Designing a minibinder against a cysteine-rich CPCC domain protein

The target was a cysteine-rich CPCC domain-containing protein from Gammaproteobacteria.

Target sequence: MMEVDMSANCPCCEFKTFDRNSRGNYEICPVCFWEDDPSQEADPNYEGGANGVSLNQARANYKKWGAIKYELIRYVRAPSDKEKI

Starting binder: HLSRKLKRAKARVERFFARMLRLAEEGKISMEEFRERFKELLIELLSELEDKDDRYELMDAYREMMREAVKRFRAIKAAQ

Predicted starting complex, target first:
């Protein structure tokens, strides 16, 4: 029996932490704390919007610290097995 | 076993949600204002929870409630 995959990738950390039907509705990724702002996804260098850092900056920060901002590190978690690939 | 701090945090989220929905139904708060205030509350509560599993559980509850909030705001807008 095939599972129905309703997940979608977070554009910052790339783990499947979002619901496909709720993309662009400002959900917060529990792995990196990225808030799913559609304007920042459409323009990865836009530093305004919900996150205060651009998507590209958040990606770099995630690789460095494990969250989109240093002060949010303690509030995130590692991805679950379901959230990986 | 639910910690007392997590129980209190969940109660604050539930009271916030109920209050904000009443304001939304009265046309007194936008989805953007709701989102901003809810995120501020989330970060405040996360900062008060020393247990990491409690923080993860609060985040899961927040995400479920935020999905419900989006549905309710869309329903309110559609009825106007």
């Amino acid at each position: 029996m095939m599972e129905v995959d309703m997940s979608a990738n977070c554009p910052c950390c790339e783990f499947k932490t979002f619901d496909r039907n709720s993309r662009g509705n400002y959900e917060i990724c529990p792995v990196c704390f990225w808030e799913d702002d559609p304007s920042q996804e459409a323009d990865p260098n836009y530093e305004g919007g919900a996150n205060g850092v651009s998507l590209n900056q958040a990606r770099a920060n995630y690789k460095k610290w494990g969250a989109i901002k240093y002060e949010l590190i303690r509030y995130v978690r590692a991805p679950s097995d379901k959230e990986k690939i | 076993h639910l910690s007392r701090k997590l129980k209190r945090a969940k109660a604050r989220v539930e009271r916030f949600f109920a209050r904000m929905l009443r304001l939304a139904e009265e046309g007194k708060i936008s989805m953007e204002e709701f989102r901003e205030r809810f995120k501020e509350l989330l970060i405040e509560l996360l900062s008060e929870l020393e247990d990491k599993d409690d923080r993860y559980e609060l985040m899961d509850a927040y995400r479920e409630m935020m999905r419900e909030a989006v549905k309710r705001f869309r329903a309110i807008k559609a009825a106007q």

All structures and binding outcomes here are a computer model's predictions, not measurements.

The first variant carried Arg35Trp/Lys39Met in the binder's second helix. Both original residues formed salt bridges with target Glu35. Arg35 also lay against target Tyr26, while Lys39 touched target Ile28 and hydrogen-bonded to the Ala50 backbone. The variant was predicted to bind far more weakly, so the starting design remained the template, the best design so far. Trp35 met target Tyr26 and Ala50, and Met39 met Ile28, Phe33 and Glu35, but both salt bridges and the hydrogen bond were gone. Covering a carboxylate with nonpolar groups while removing its positive partners was probably costly.

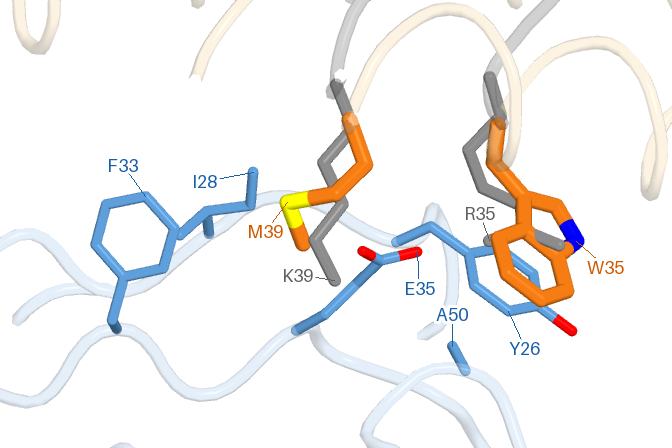
Arg35Trp/Lys39Met near target Tyr26, Ile28, Phe33, Glu35 and Ala50, with old side chains gray, new ones orange and target residues blue. Each close-up shows one of several predicted models, with close polar atoms joined by dashes; the text follows the consensus of the predictions, so the two can differ.

Tyr56Asp/Arg63Gly altered the third helix. Tyr56 had rested against target Arg77, and Arg63 had paired with target Glu27, touched Pro30 and hydrogen-bonded to the backbones of Thr17 and Ile28. The modelled interface improved, and this variant became the template. Asp56 added a salt bridge to Arg77, whereas Gly63 only grazed Glu27. The new charge pair may have helped, or removing a bulky side chain may have let the helix settle better; the two effects could not be separated.

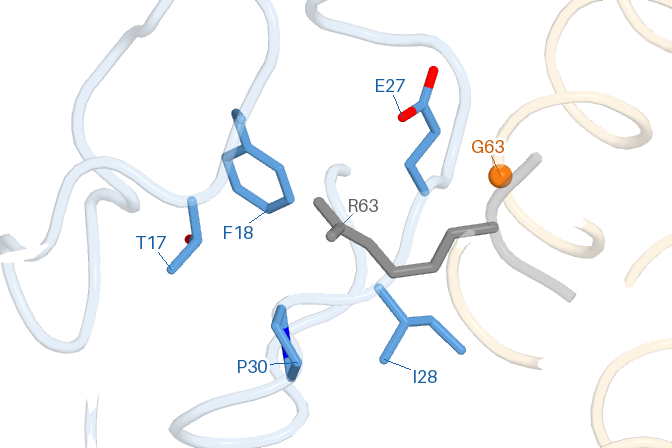
Arg63Gly beside target Thr17, Glu27, Ile28 and Pro30.

In Phe38Leu/Met59Phe, the second-helix Phe38 had no lasting contact with the target, while the third-helix Met59 lay on target Ile28 and Pro30. The pair was predicted to be beneficial and was carried forward. Leu38 likewise stayed out of the interface. Phe59 kept the methionine's partners and also reached target Phe33, which binder Leu46 no longer touched. A broad aromatic ring plausibly filled this hydrophobic patch better, although a contribution from Leu38 could not be excluded.

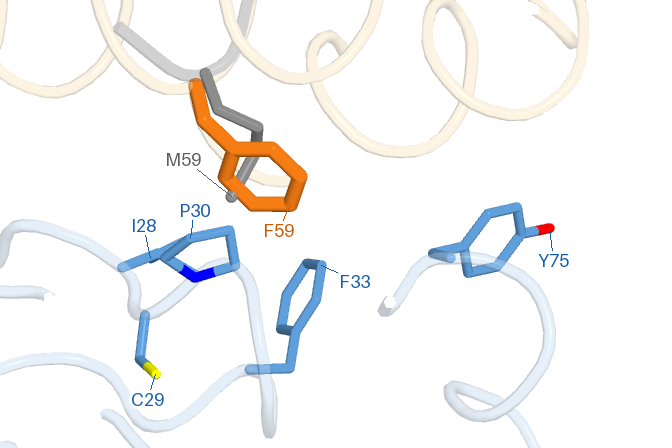
Met59Phe among target Ile28, Pro30, Phe33 and Tyr75.

Next came Glu48Arg/Lys52Thr. Glu48, in the second helix, did not engage the target, and Lys52, in the third, sat against the similarly charged target Arg77. Predicted binding was about the same, and the template was kept. Arg48 found no partner, and Thr52 scarcely reached Arg77. Any relief from repulsion may have been offset by lost packing.

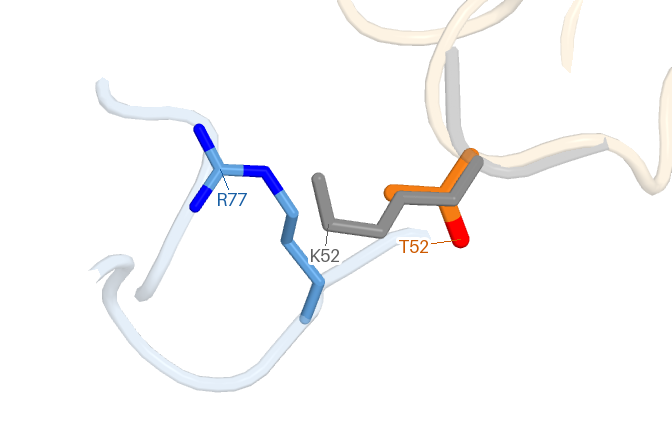
Lys52Thr next to target Arg77.

Met31Phe/Met66Val replaced two methionines, in the second and third helices respectively, that both touched target Tyr26. The replacements were predicted to be tolerated but brought no gain and were not retained. Both new residues still met Tyr26, and Val66 also touched target Glu27, suggesting that several hydrophobic shapes could serve here.

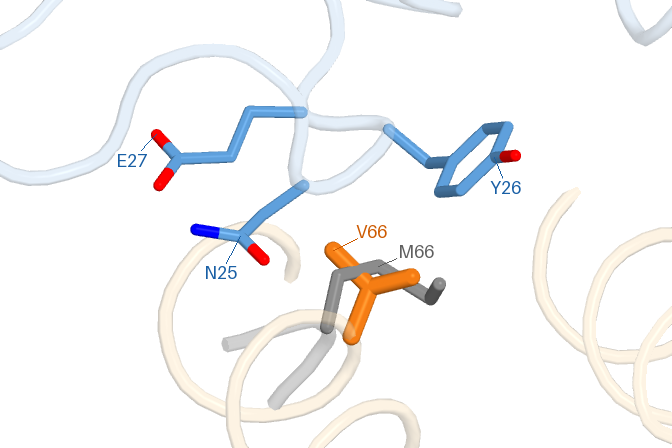
Met66Val with target Asn25, Tyr26 and Glu27.

Met31Phe/Leu41Val again changed the second-helix methionine on target Tyr26, now with a leucine of the same helix that lay outside the interface. The prediction was neutral, leaving the template in place. Phe31 preserved the Tyr26 contact and Val41 made none, so a ring at position 31 seemed to offer nothing beyond methionine.

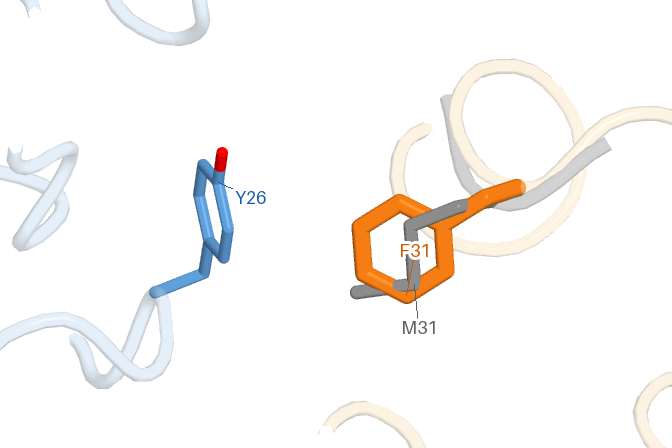
Met31Phe beside target Tyr26.

Glu25Asp/Ala69Gly involved binder residues in the first and third helices, neither in regular contact with the target. The modelled interface was essentially unchanged, and so the template stood. Asp25 and Gly69 also stayed clear of the target. Both residue types tend to weaken helices, but no such cost showed in predicted binding.

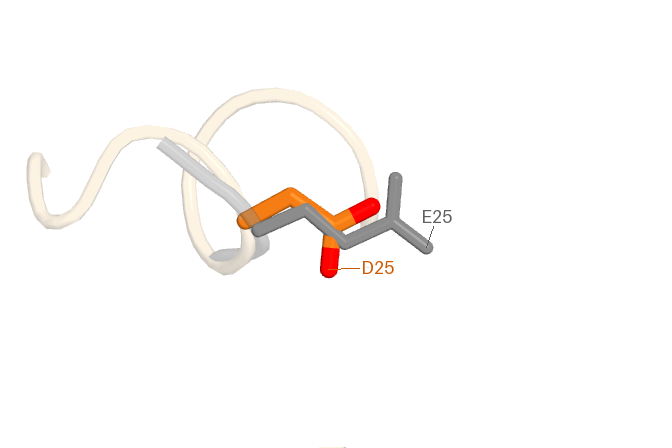
Glu25Asp in the binder, with no target residue close enough to draw.

Lys71Ala/Arg72His exchanged two basic third-helix residues that had no consistent target partner. This variant was predicted to bind about as well as the template and was set aside. Neither new residue engaged the target. Elsewhere, binder Tyr62 gained a hydrogen bond to target Glu35 and binder Arg67 one to target Ser22, while Asp56 and Arg67 lost some packing. These shifts may have cancelled out.

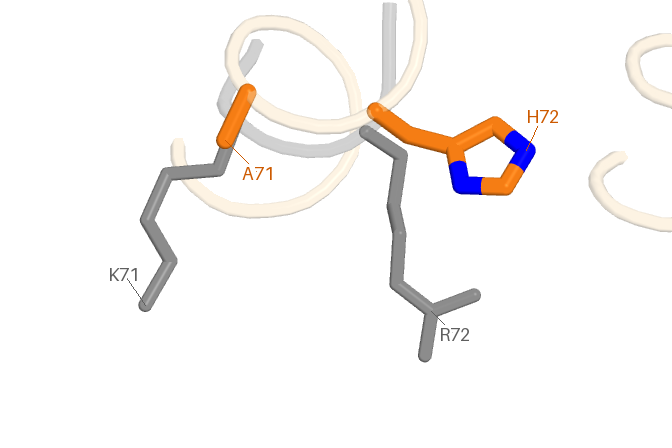
Lys71Ala/Arg72His, with no target residue in drawing range.

Gly63Arg/Val70Ile restored the original arginine where glycine had grazed target Glu27, and enlarged a third-helix valine that lay on target Asn25. The modelled interface deteriorated, and the variant was dropped. Arg63 regained its salt bridge with Glu27, and Ile70 still touched Asn25. Binder Arg67, however, lost its packing against Asn25 and Glu27 and bonded to target Asp19 and Ser22, while binder Met31 left target Tyr26. A long side chain at position 63 may have disturbed its neighbours, though Ile70 could have shared the blame.

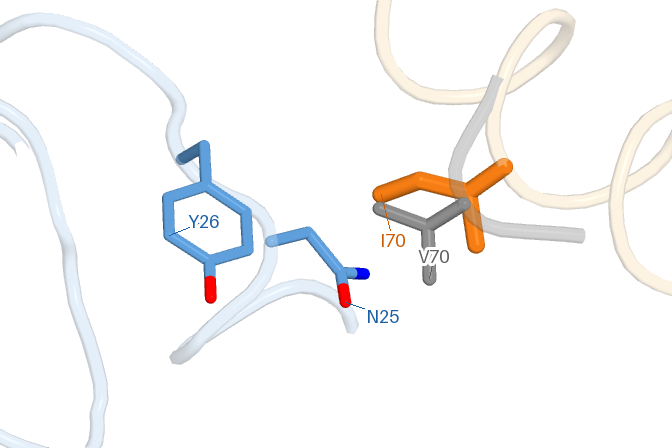
Val70Ile near target Asn25 and Tyr26.

Glu25Asp/Glu33Gln changed two binder glutamates, in the first and second helices, that lay away from the interface. The effect was predicted to be neutral, and neither replacement was adopted. The new residues made no lasting target contacts either, which probably explained why losing a charge mattered little.

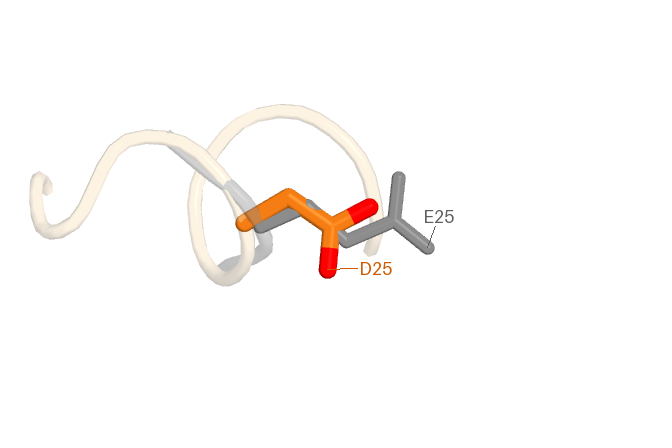
Binder replacement Glu25Asp, with no target residue near enough to show.

Gly63Arg/Val70Thr returned to the glycine near target Glu27 and the valine on target Asn25. The combination was predicted to be strongly deleterious, so the template was retained. Arg63 touched Glu27 without a salt bridge and hydrogen-bonded to the target Thr17 backbone, while Thr70 touched Asn25 and bonded to its backbone. Farther away, binder Arg35 lost packing against target Glu35 and Ala50. This variant differed from Gly63Arg/Val70Ile only at position 70, so its larger loss suggested a preference for a nonpolar residue there, at least alongside Arg63. Added hydrogen bonds did not guarantee a better prediction.

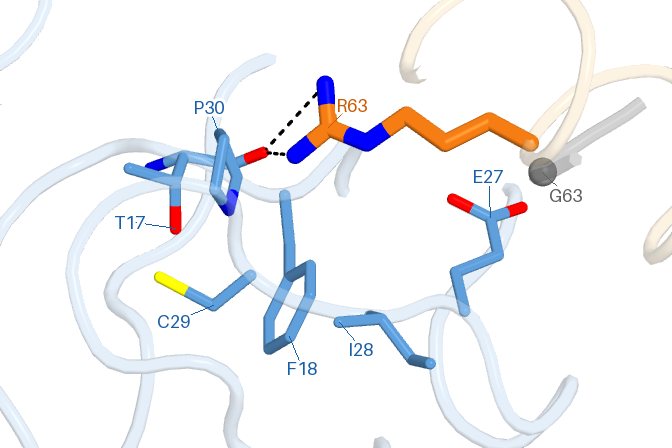
Gly63Arg among target Thr17, Glu27, Ile28 and Pro30.

Leu46Val/Phe59Ser shortened the second-helix leucine that touched target Tyr75 and the phenylalanine that covered target Ile28, Pro30 and Phe33. Binding was predicted to be much weaker, and the variant was discarded. It could not be placed reliably on the target, so its contacts were unknown. Loss of hydrophobic bulk was a likely cause, with neither replacement tested alone.

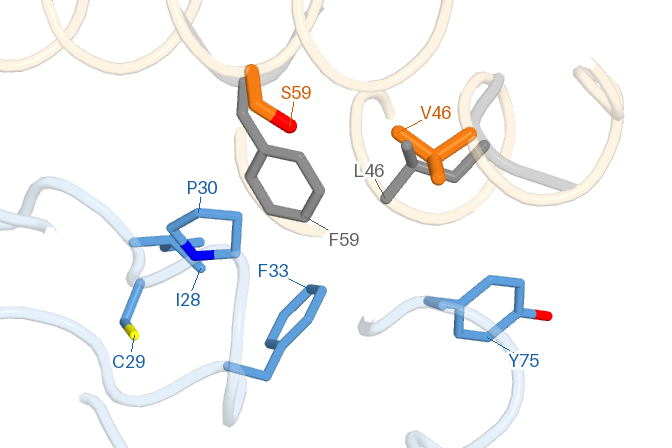
Leu46Val/Phe59Ser laid onto the template's pose, near target Ile28, Pro30, Phe33 and Tyr75.

In Gly63Asn/Met66Tyr, the old residues had brushed target Glu27 and rested on target Tyr26, respectively. The pair was predicted to be damaging and was not kept. Asn63 hydrogen-bonded to the target Ile28 backbone, and Tyr66 bonded to the Asn25 backbone while touching Tyr26 and Glu27. Meanwhile, binder Arg35 lost its salt bridge with target Glu35, and binder Met31 lost Tyr26. The larger side chains may have shifted the binder, gaining local bonds at the expense of more valuable contacts.

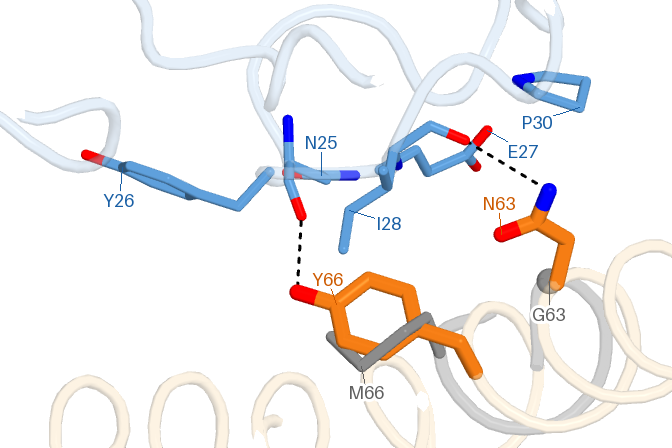
Gly63Asn/Met66Tyr near target Asn25, Tyr26, Glu27 and Ile28, with the old binder laid onto the new pose.

Arg35Tyr/Tyr62Trp replaced the arginine that paired with target Glu35 and touched Tyr26 and Ala50, together with a third-helix tyrosine on target Ile28. The modelled interface deteriorated sharply, and the template stayed. Trp62 maintained the Ile28 contact, but Tyr35 held only Tyr26. As in the first variant, an aromatic residue at position 35 could not supply the salt bridge, which pointed to the lost charge without clearing Trp62.

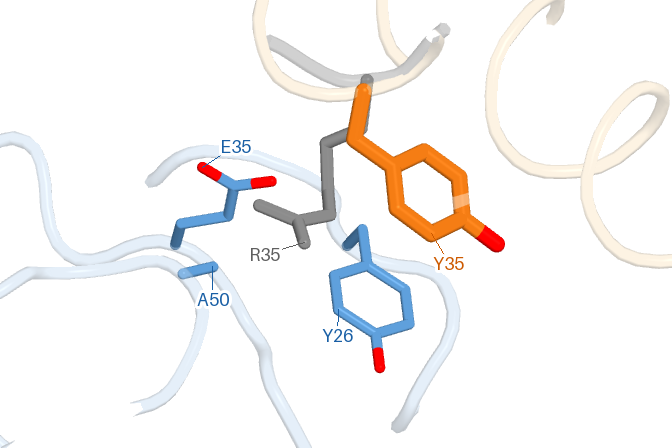
Arg35Tyr with target Tyr26, Glu35 and Ala50.

Asp56Asn/Phe59Tyr modified the aspartate paired with target Arg77 and the ring on target Ile28, Pro30 and Phe33. These replacements were predicted to be tolerated, without displacing the template. Asn56 traded the salt bridge for a hydrogen bond to Arg77. Tyr59 kept the ring's contacts and added a hydrogen bond to the target Tyr75 backbone. Either the charge at position 56 was dispensable, or the new bond made up for it.

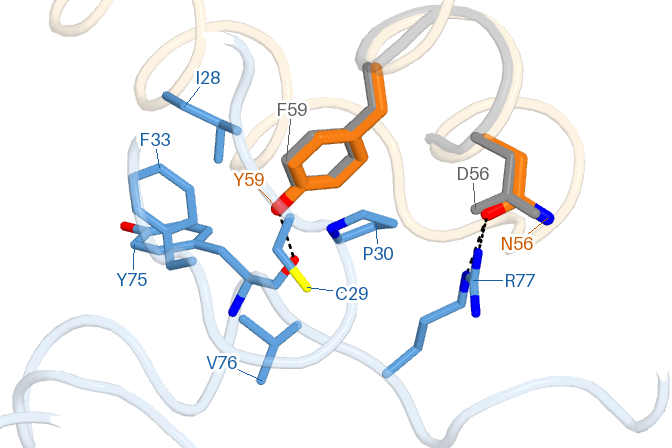
Asp56Asn/Phe59Tyr near target Ile28, Pro30, Phe33, Tyr75 and Arg77.

In Ile43Met/Arg67Lys, the second-helix isoleucine had touched target Phe33 and Tyr75, and the third-helix arginine had lain along target Ser22, Asn25 and Glu27, forming a salt bridge with the glutamate. Predicted binding hardly changed, and the template was kept. Met43 met the same aromatic pair. Lys67 only skimmed target Asn21, Ser22 and Asn25, binder Val70 lost Asn25, and binder Glu64 came near the like-charged target Asp19. The contacts did not explain why this cost so little.

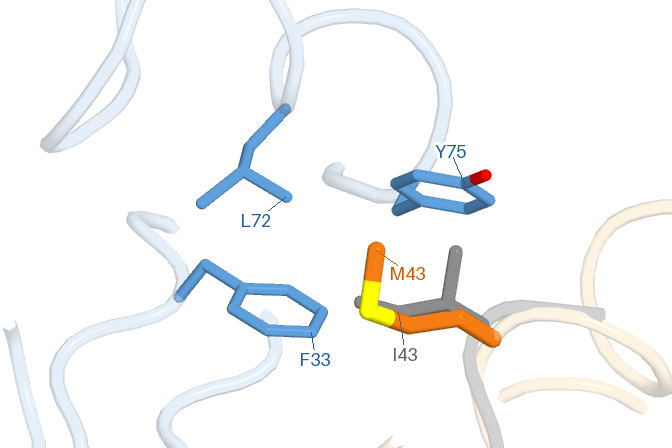
Ile43Met beside target Phe33, Leu72 and Tyr75.

The best design overall was the third variant, which carried Phe38Leu/Tyr56Asp/Met59Phe/Arg63Gly relative to the start. It had a confidently modelled interface and was predicted to bind far more tightly than the starting binder.

Final binder: HLSRKLKRAKARVERFFARMLRLAEEGKISMEEFRERLKELLIELLSELEDKDDRDELFDAYGEMMREAVKRFRAIKAAQ

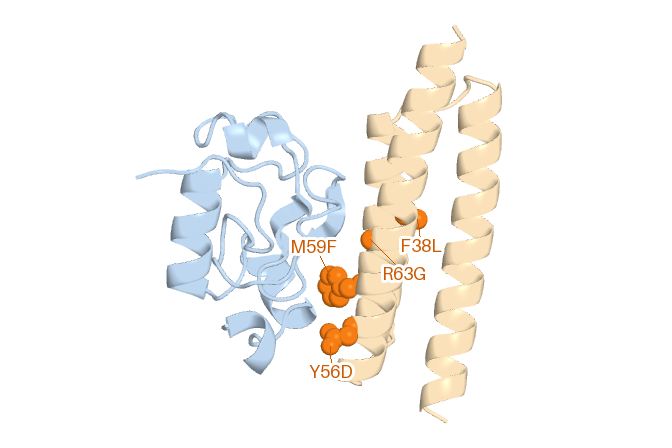
The whole final complex, with the target pale blue, the binder pale orange and side chains that differ from the start as orange spheres.

The predictions favored a binder with hydrophobic packing beside well-matched charges. An aromatic residue at position 59, phenylalanine or tyrosine, covered target Ile28, Pro30 and Phe33, supported by Tyr62 on Ile28 and by nonpolar residues at 43 and 46 against target Tyr75. Binder Arg35 and Lys39 supplied positive partners for target Glu35, and aspartate or asparagine at 56 suited target Arg77. Glycine was favored at 63, with hydrophobic residues at 31 and 66 against target Tyr26 and valine at 70 against target Asn25.

The predictions disfavored variants that removed the positive charges around target Glu35, shrank binder positions 46 and 59 together, or put a larger residue at 63, especially with threonine at 70. Variants changed only outside the interface made little difference. Because replacements came in pairs, these preferences for individual positions remained inferences.